Designing an antibody against a DUF4222 protein

The target is a DUF4222 domain-containing protein from Enterobacteriaceae, possibly one domain of it. Its site combines a helical surface rich in acidic side chains with neighbouring strands, a short helix and a loop.

Target sequence: MFSLVQRGQLYADDNGWPVIIYDCDARRVVCRRENGRLRPVSIGEFNGRFERLEHDEYRQIKAEMAQEENIKNLRALRGRSG

Starting antibody Fv: VH: QVQLQESGPGLVKPSETLSLTCTVSGFSVGNYIWHWVRQAPGKGLEWLGVIDYSGNTNYNTPFTSRLTISVDTSKNQFSLKLSSVTAADTAVYYCARLKVRTFRHWGQGTLVTVSS VL: EIVLTQSPDFQSVTPKEKVTITCRASQSVLGWLHWYQQKPDQSPKLLIKHASFLLSGIPSRFSGSGSGTDFTLTINSLEAEDAATYYCQQMREKPFTFGQGTKLEIK

Folding the sequences together gives this model.
């Protein structure tokens, strides 16, 4: 079963991180990560490792990832106060 | 259709190595992240470890010295070896595929009994 | 390691009744808490991912709620086929851990 991949679609990458389809063609899919960086992925890797997300699921995962990053930053600051 | 099937000896002697293989059909084993989970008879589920598509492994703390998880892409399989087994290692062993931080696909499980 | 404690351990339930199972985490798992159903001699089956997102093909009588440390699985109108053991699982951090399980039986 082939799925049509389109710009703006919401996916989870192989580690579960939220990405947005930025561009795609016959050879590759370009995903945008939360930090804004673009990552080209071969069609094979994309089809085998990425999963389409519902809008609510994407938003929840995105918020949870941001919260986790804030916690890590706070720990790093506290570790400096030695 | 995706299928995971565990195989290996159902009986292993104490102090020997438990060796299991999960055969994957419907997917290339190299494209996914694979886990082993076990369940002692009448008990709950226990996560054993993981291997990713780069070959990196992570094992649950009690097993770090005894557990090896590996992938054989030519056979489309991944495997578990648990050394120095005791009766406490008697369990149903499941292989599972991770997708979006969930276990969507599980094998049927295989019982391994550790007994003299 | 994050310990998950389910309540109750066991419940005998009349069909059509509402069932509530709780899962408490020893530290925050955010929304990375999943619910599985396991029937005798079967492998676990994912019901709910990310605390509240029902998998396709799972009956709408199942629902989940919670975040952080306190989570609930609800079966609004129990059916006979729902007799099983239910597990919560966290995947916030390794080692991934499961609750001890809640066994539901039909009266």
């Amino acid at each position: 079963m082939f799925s049509l991949v389109q710009r703006g679609q919401l996916y989870a990458d192989d580690n579960g991180w939220p990405v947005i389809i930025y561009d795609c063609d016959a050879r590759r899919v370009v995903c945008r990560r939360e930090n804004g960086r673009l990552r080209p992925v071969s069609i094979g890797e994309f089809n085998g490792r990425f999963e389409r997300l519902e809008h609510d699921e994407y938003r929840q995962i995105k918020a949870e990832m941001a919260q986790e990053e804030n916690i890590k930053n706070l720990r790093a600051l506290r570790g400096r106060s030695g | 259709q995706v299928q995971l099937q565990e195989s290996g000896p159902g009986l292993v002697k104490p102090s020997e190595t438990l060796s299991l293989t999960c055969t994957v059909s419907g997917f290339s084993v190299g494209n996914y992240i694979w886990h082993w989970v076990r369940q002692a008879p009448g008990k709950g589920l226990e996560w054993l470890g993981v291997i990713d598509y780069s070959g990196n492994t992570n094992y649950n703390t009690p097993f770090t010295s005894r557990l090896t998880i590996s992938v054989d892409t030519s056979k489309n399989q991944f495997s578990l070896k648990l050394s120095s087994v005791t009766a406490a290692d008697t369990a149903v062993y499941y292989c599972a595929r991770l997708k979006v931080r969930t276990f969507r696909h599980w094998g049927q499980g295989t019982l391994v009994t550790v007994s003299s | 390691e994050i310990v998950l404690t389910q309540s109750p351990d066991f419940q005998s339930v009349t069909p059509k009744e509402k069932v509530t199972i709780t899962c408490r985490a020893s530290q925050s798992v955010l929304g990375w808490l999943h619910w599985y159903q396991q029937k005798p001699d079967q492998s676990p089956k994912l019901l709910i991912k990310h605390a509240s997102f029902l998998l396709s093909g799972i009956p709408s009588r199942f629902s989940g709620s919670g975040s952080g440390t306190d989570f609930t699985l609800t079966i609004n109108s129990l059916e006979a086929e729902d007799a099983a053991t239910y597990y919560c699982q966290q995947m916030r951090e390794k080692p991934f851990t499961f609750g001890q399980g809640t066994k539901l039986e039909i009266k």

None of these antibodies has been made or assayed, so every structure and binding effect here is a prediction. Antibody residues carry H: or L: for the heavy or light chain, target residues have no prefix, and numbering is sequential along each chain.

At the start, the heavy chain meets Ala12, Asp14, Gly48, Arg49 and Glu51, while the light chain lies along the helix from Asp56 to Glu68. Each mutant is built from, and compared with, the best design so far, called the parent sequence.

1. What happens with H:Asn31Asp and L:Leu30Phe, given that the asparagine grazes Gly48 and Arg49 and the leucine rests against Glu64 and Gln67? Predicted binding is about the same, and the parent sequence stays. The aspartate has no steady partner, the phenylalanine lies against Glu68, and L:Gly31 loses its backbone hydrogen bond to Glu64. New packing of H:Val100 against Phe50 and H:Arg101 against Asn15 may offset that loss.

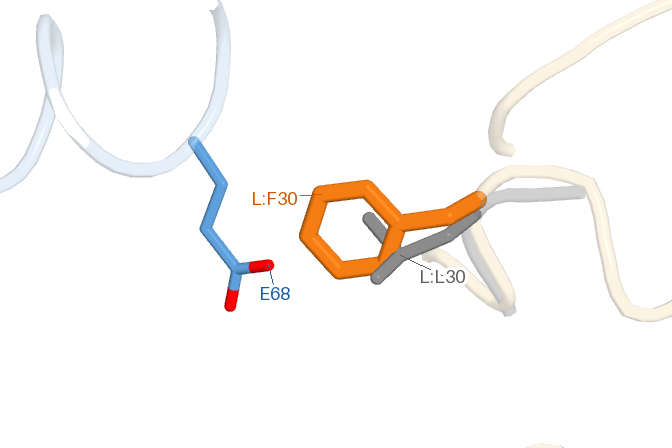
L:Leu30Phe beside Glu68, with the old binder laid onto the new pose, the old side chain gray, the new one orange and the target blue. The close-ups each come from a single predicted structure, whose polar contacts are dashed; the text counts only contacts that most of the models share.

2. Can L:Ala51Thr and L:Ser52Lys matter, when the alanine has no steady target contact and the serine only brushes Gln60? The pair is predicted to strengthen binding and joins the parent sequence. The threonine still has no partner, the lysine still only brushes Gln60, and L:Phe53 stops packing against that residue. The contacts do not explain the gain.

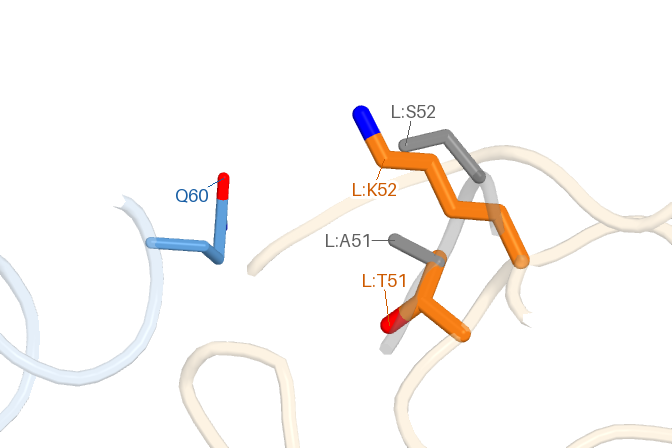
L:Ser52Lys and L:Ala51Thr, shown with Gln60.

3. How does the antibody respond to H:Gly30Ser, L:Trp32Tyr and L:Lys94Ser, where only the tryptophan has steady contacts, with Gly16 and Ile61? This mutant is predicted to weaken binding and is set aside. It cannot be placed reliably on the target. The smaller tyrosine ring may cover Ile61 less well, though any of the three replacements could contribute.

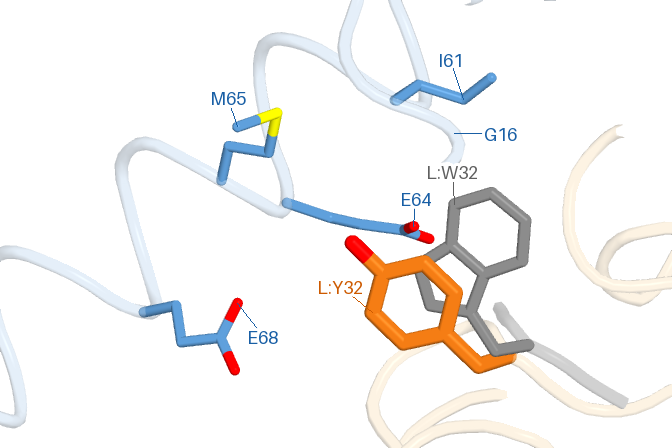
L:Trp32Tyr with Gly16, Ile61, Glu64, Met65 and Glu68.

4. L:Leu30 touches Glu64 and Gln67, the framework residue L:Lys49 forms salt bridges with Glu51 and Glu57, and L:Lys52 skims Gln60. What follows from L:Leu30Lys, L:Lys49Arg and L:Lys52His? Together they are predicted to weaken binding greatly, and none is kept. No dependable binding arrangement emerges. Positive charge near an acidic surface is apparently not enough, and side-chain shape may matter as well.

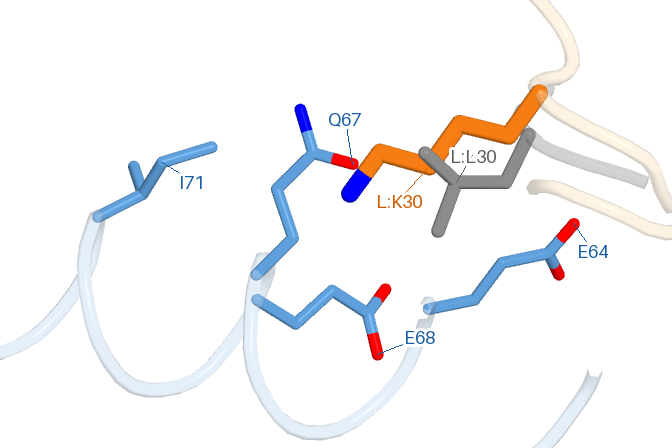
L:Leu30Lys with Glu64, Gln67, Glu68 and Ile71.

5. In the parent sequence, H:Asn31 now makes a backbone hydrogen bond to Arg49. What if H:Asn31Asp comes with L:Leu30Tyr, at the contact with Glu64 and Gln67, and L:Trp32Met, at the contact with Gly16 and Ile61? Binding is predicted to weaken sharply, so the mutant is dropped. Its placement is uncertain. Since the aspartate was tolerated in mutant 1, suspicion leans toward the light chain, where flexible methionine may substitute poorly for a broad, rigid ring.

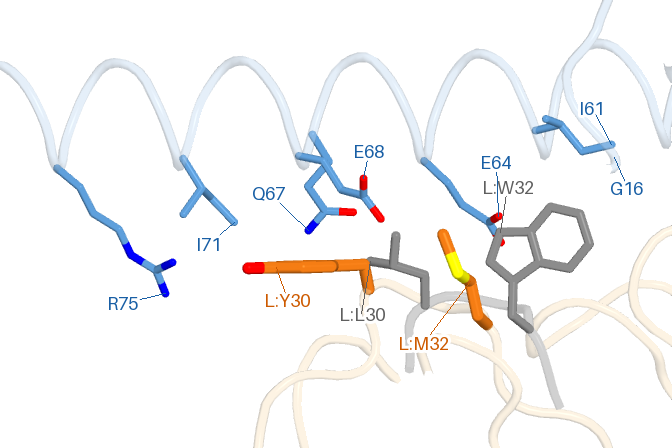
L:Leu30Tyr and L:Trp32Met among target residues including Gly16, Ile61, Glu64 and Gln67.

6. H:Arg101, in CDR-H3, hydrogen-bonds to the backbone of Asn15. How does H:Arg101Asn fare alongside L:Leu30Lys, which replaces the leucine lying on Glu64 and Gln67? The combination is predicted to weaken binding severely, leaving the parent sequence unchanged. There is no trustworthy complex to inspect. Asparagine may be too short to reach Asn15, but its effect cannot be separated from the lysine's.

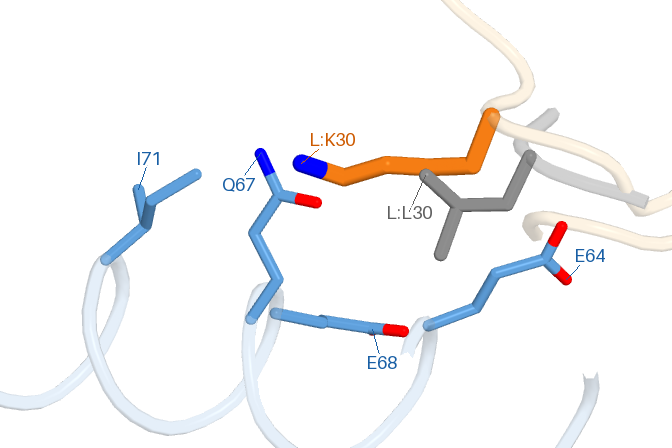
L:Leu30Lys, shown with Glu64, Gln67, Glu68 and Ile71.

7. What about making CDR-L1 more polar with L:Leu30Arg and L:Trp32Asn, where the leucine meets Glu64 and Gln67 and the tryptophan meets Gly16 and Ile61? A large weakening of binding is predicted, and the pair is discarded. The antibody finds no well-defined position. A plausible cause is lost nonpolar packing, since a small amide offers Ile61 little surface.

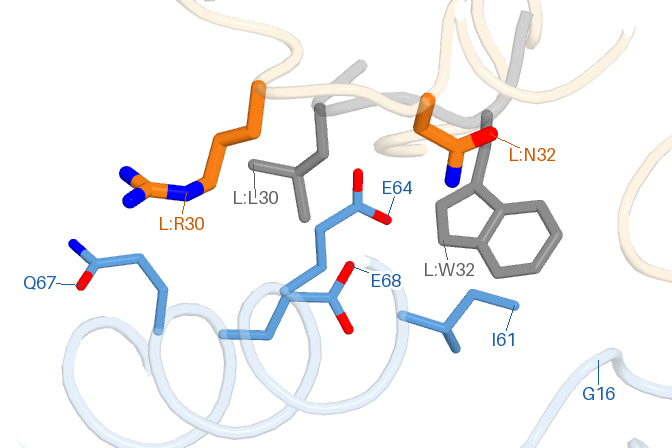
L:Leu30Arg and L:Trp32Asn with Gly16, Ile61, Glu64, Gln67 and Glu68.

8. H:Arg101 bonds to the Asn15 backbone, and L:Phe53 lies against Asp56 and Glu57. What do H:Arg101Phe and L:Phe53Ile do? They are predicted to weaken binding greatly and are not retained. The new contacts are unresolved. Phenylalanine's side chain cannot donate the arginine's hydrogen bond, and branched isoleucine may fit the helix less well than a flat ring, so either could be responsible.

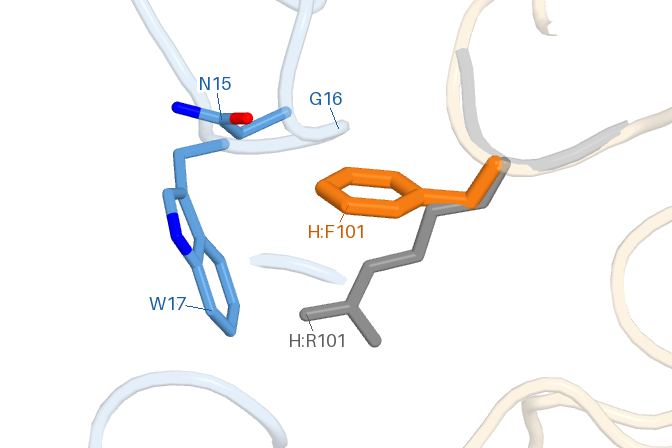
H:Arg101Phe with Asn15, Gly16 and Trp17, the mutant laid onto the earlier design's pose.

9. H:Arg97 hydrogen-bonds to the Gly48 backbone, while L:Phe53 covers Asp56 and Glu57. How do H:Arg97Lys and L:Phe53Leu fare, preserving charge and hydrophobicity respectively? This mutant is predicted to weaken binding markedly, and the parent sequence stands. No reliable fit is found. The reach of arginine or the flat face of phenylalanine may matter more than broad chemical class.

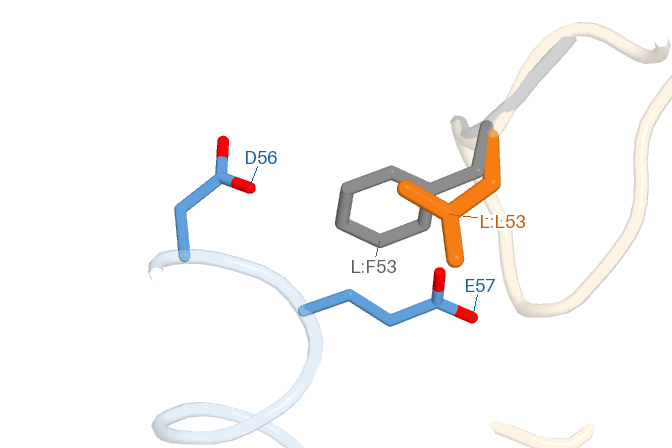
L:Phe53Leu with Asp56 and Glu57, the mutant overlaid on the earlier design's pose.

10. What comes of H:Gly30Ser, H:Trp34Leu and the reversion L:Thr51Ala, all at positions without steady target contact? Binding is predicted to remain about level, so these replacements are not carried forward. None of the new residues engages the target either, which is consistent with the neutral result.

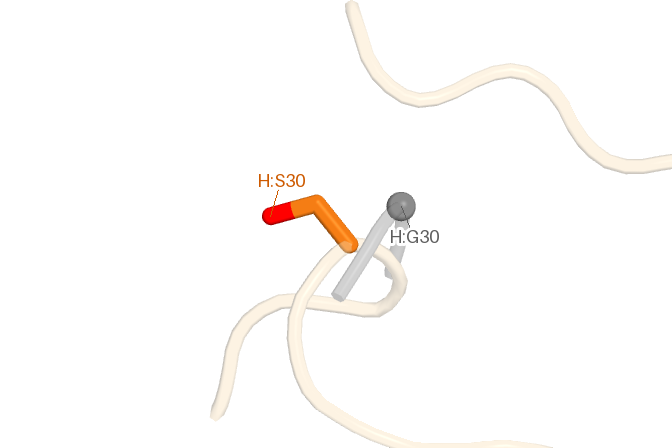
H:Gly30Ser, with the old binder laid onto the new pose and no target residue near enough to draw.

11. H:Tyr53 sits against Asp14 and Arg49, and L:Phe53 against Asp56 and Glu57. What is the effect of H:Tyr53Trp with L:Phe53Met? The two are predicted to weaken binding sharply and are left behind. How this mutant would sit is unclear. Tryptophan may crowd its neighbours, but isoleucine, leucine and methionine in place of L:Phe53 have now all accompanied large losses, suggesting that this ring matters.

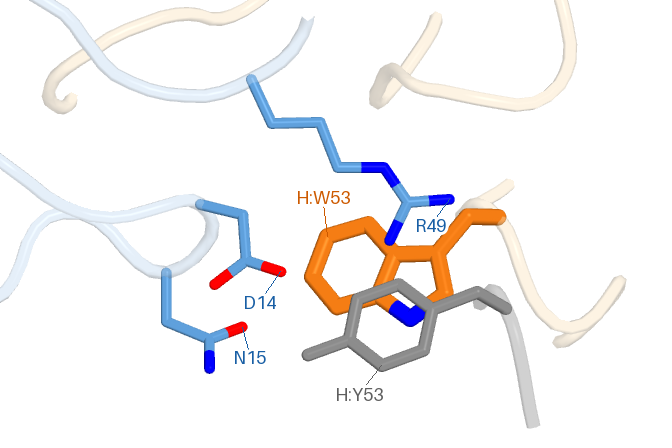
H:Tyr53Trp with Asp14, Asn15 and Arg49.

12. H:Val100 nestles against Ala12, Phe50 and Glu51, and L:Trp32 against Gly16 and Ile61. What if H:Val100Leu enlarges one while L:Trp32Ser shrinks the other? Binding is predicted to weaken greatly, and neither is adopted. No convincing complex forms. Losing the tryptophan's surface would fit the other results at that position, although leucine may also be too bulky for the valine's place.

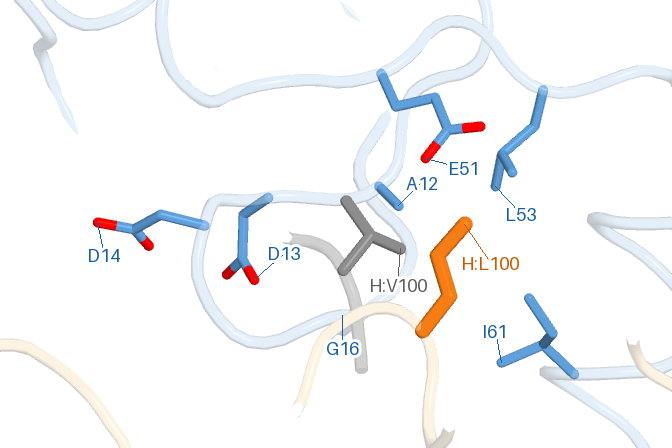
H:Val100Leu among target residues including Ala12, Asp14, Glu51 and Ile61.

13. What happens when H:Gly30Ser and H:Trp34Leu return with H:Leu98Val, none of the old residues having a steady target partner? The trio is predicted to strengthen binding and enters the parent sequence. H:Ser30 makes a backbone hydrogen bond to Arg49, H:Tyr53 also gains a hydrogen bond to Arg49, and H:Asn31 settles against Gly44. H:Leu34 and H:Val98 make no steady contact, so they may act through loop shape. Comparison with mutant 10 points toward the valine, but that mutant also lacked L:Thr51.

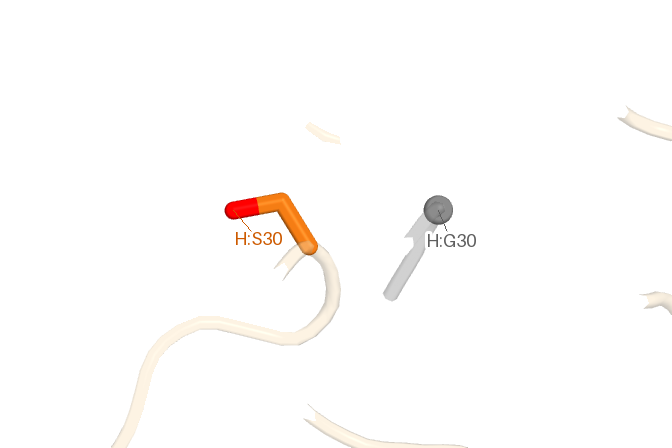
H:Gly30Ser, with no target residue close enough to be shown.

14. L:Gln27 has no steady contact, while L:Leu30 now touches Glu64, Gln67 and Glu68. Where do L:Gln27Trp and L:Leu30Arg lead? They are predicted to weaken binding, so the parent sequence is retained. The tryptophan only grazes Arg75, and the arginine skims Glu68 and Ile71 without forming a salt bridge. L:Gly31 loses its backbone hydrogen bond to Glu64, suggesting that the loop sits less snugly on the helix.

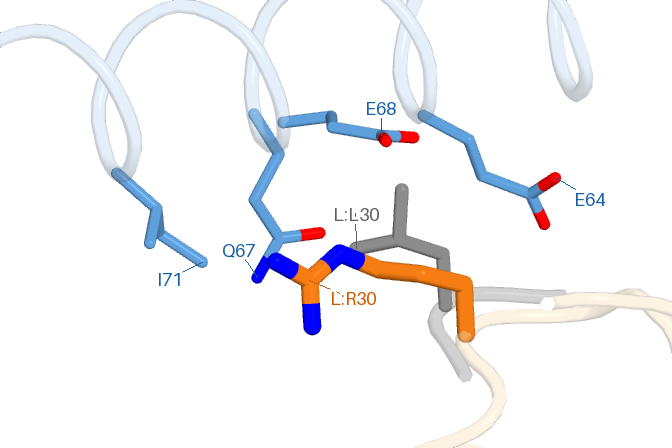
L:Leu30Arg with Glu64, Gln67, Glu68 and Ile71.

15. H:Asn31 touches Gly44 and makes a backbone hydrogen bond to Arg49, while H:Lys99 rests against Glu51. How do H:Asn31Phe and H:Lys99Glu change things? A severe weakening of binding is predicted, and the mutant is rejected. Its position on the target is undetermined. Glutamate near Glu51 would probably be repelled, and the bulky phenylalanine could add a clash.

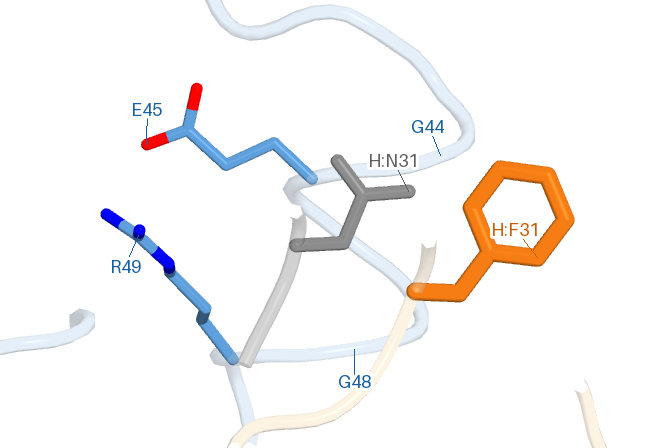
H:Asn31Phe with Gly44, Glu45, Gly48 and Arg49.

16. L:Leu30 lies against Glu64, Gln67 and Glu68, and L:Arg92 forms a salt bridge with Glu68. What results from L:Leu30Ser and L:Arg92Gln? Predicted binding hardly changes, and the parent sequence stays. The serine hydrogen-bonds to Glu68, the glutamine only brushes it, and the L:Gly31 backbone bond to Glu64 disappears. The serine's new bond may partly compensate for what is lost.

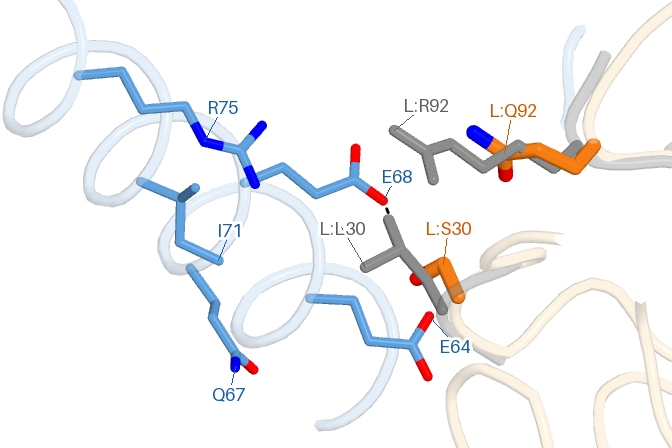
L:Leu30Ser and L:Arg92Gln with Glu64, Gln67, Glu68, Ile71 and Arg75.

17. H:Tyr53 packs against and hydrogen-bonds to Arg49, and H:Val100 contacts Ala12 and Glu51. What does adding charge through H:Tyr53Asp and H:Val100Lys do? It is predicted to weaken binding greatly, and the pair is not kept. The aspartate does form a salt bridge with Arg49, as does the lysine with Glu57. However, the antibody shifts, losing the H:Arg97 hydrogen bond to the Gly48 backbone and the H:Arg104 salt bridge with Glu51. The new charge pairs seem not to repay that disruption.

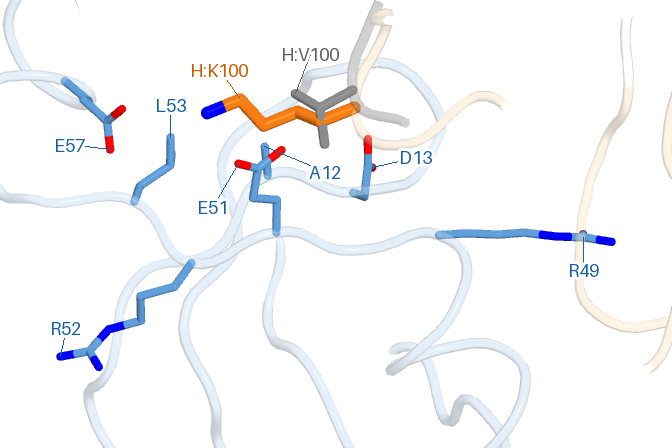
H:Val100Lys among target residues including Ala12, Arg49, Glu51 and Glu57.

18. Neither H:Val98 nor L:Lys94 has a steady target contact, so what do H:Val98Gln and L:Lys94Ser bring? They are predicted to strengthen binding greatly, and both enter the parent sequence. The glutamine hydrogen-bonds to the Asp14 backbone and to Asn15, while the serine has no steady partner. CDR-H1 contacts also change: H:Phe27 now meets Asn47 and Gly48, H:Asn31 trades Gly44 for Gly48 and loses its backbone bond to Arg49, and H:Tyr32 leaves Gly48. The glutamine's longer, polar side chain is the likelier cause, though it is not tested alone.

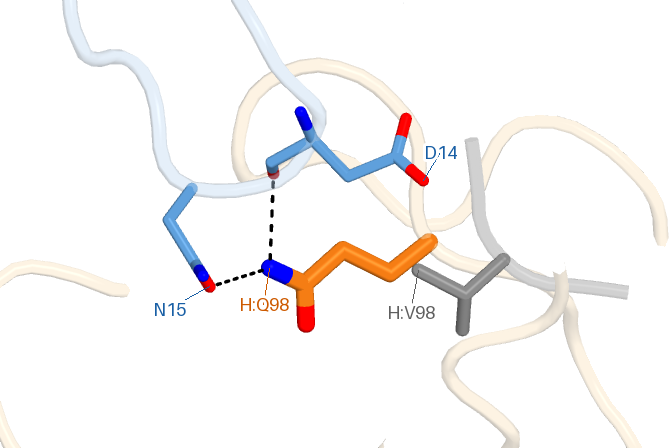
H:Val98Gln with Asp14 and Asn15.

Mutant 18 is the best design overall and is predicted to bind far more strongly than the starting antibody. Relative to the start, it carries H:Gly30Ser, H:Trp34Leu, H:Leu98Gln, L:Ala51Thr, L:Ser52Lys and L:Lys94Ser.

Final sequence: VH: QVQLQESGPGLVKPSETLSLTCTVSGFSVSNYILHWVRQAPGKGLEWLGVIDYSGNTNYNTPFTSRLTISVDTSKNQFSLKLSSVTAADTAVYYCARQKVRTFRHWGQGTLVTVSS VL: EIVLTQSPDFQSVTPKEKVTITCRASQSVLGWLHWYQQKPDQSPKLLIKHTKFLLSGIPSRFSGSGSGTDFTLTINSLEAEDAATYYCQQMRESPFTFGQGTKLEIK

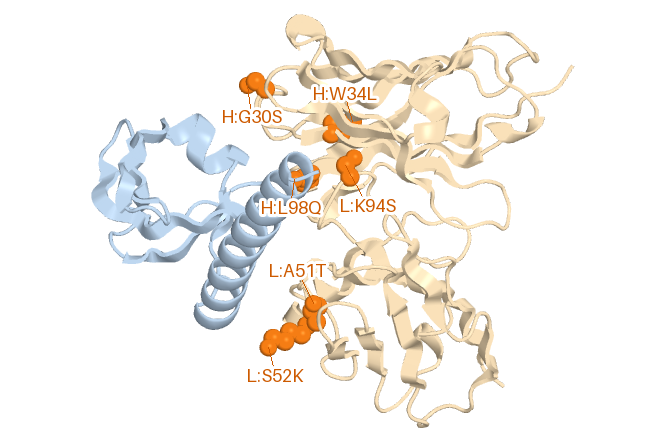
The whole final complex, with the target pale blue, the antibody pale orange and the side chains that differ from the start as orange spheres.

The predictions favor a heavy chain that hydrogen-bonds to the target's exposed backbone. H:Gln98, H:Val100 and H:Arg101 hold the loop at Asp14 and Asn15, while H:Arg97 and H:Lys99 reach Gly48. Compact H:Val100 also fits against Ala12 and Glu51. Around Gly48 and Arg49, aromatic H:Phe27 and H:Tyr53 supply packing, and small, polar H:Ser30 and H:Asn31 add hydrogen bonds, the serine through its backbone.

Along the acidic helix, the models favor rings: L:Trp32 on Ile61 and Met65, L:His50 on Gln60 and Ile61, and L:Phe53 on Asp56, Glu57 and Gln60. They also favor well-placed charges, pairing H:Lys99 with Asp14, H:Arg104 with Glu51, L:Lys49 with Glu51 and Glu57, H:Arg101 and L:Arg92 with Glu68, and L:Glu93 with Arg75. The L:Arg92 bridge appears dispensable when serine replaces L:Leu30.

The predictions disfavor mutants that replace L:Trp32 or L:Phe53, put a positive charge in place of L:Leu30, or disturb H:Tyr53, H:Val100 or the tested basic residues of CDR-H3, although these replacements always come with others. What they favor is keeping the established contacts and varying nearby positions that do not yet engage the target, especially where a neutral polar side chain can reach Asp14 and Asn15.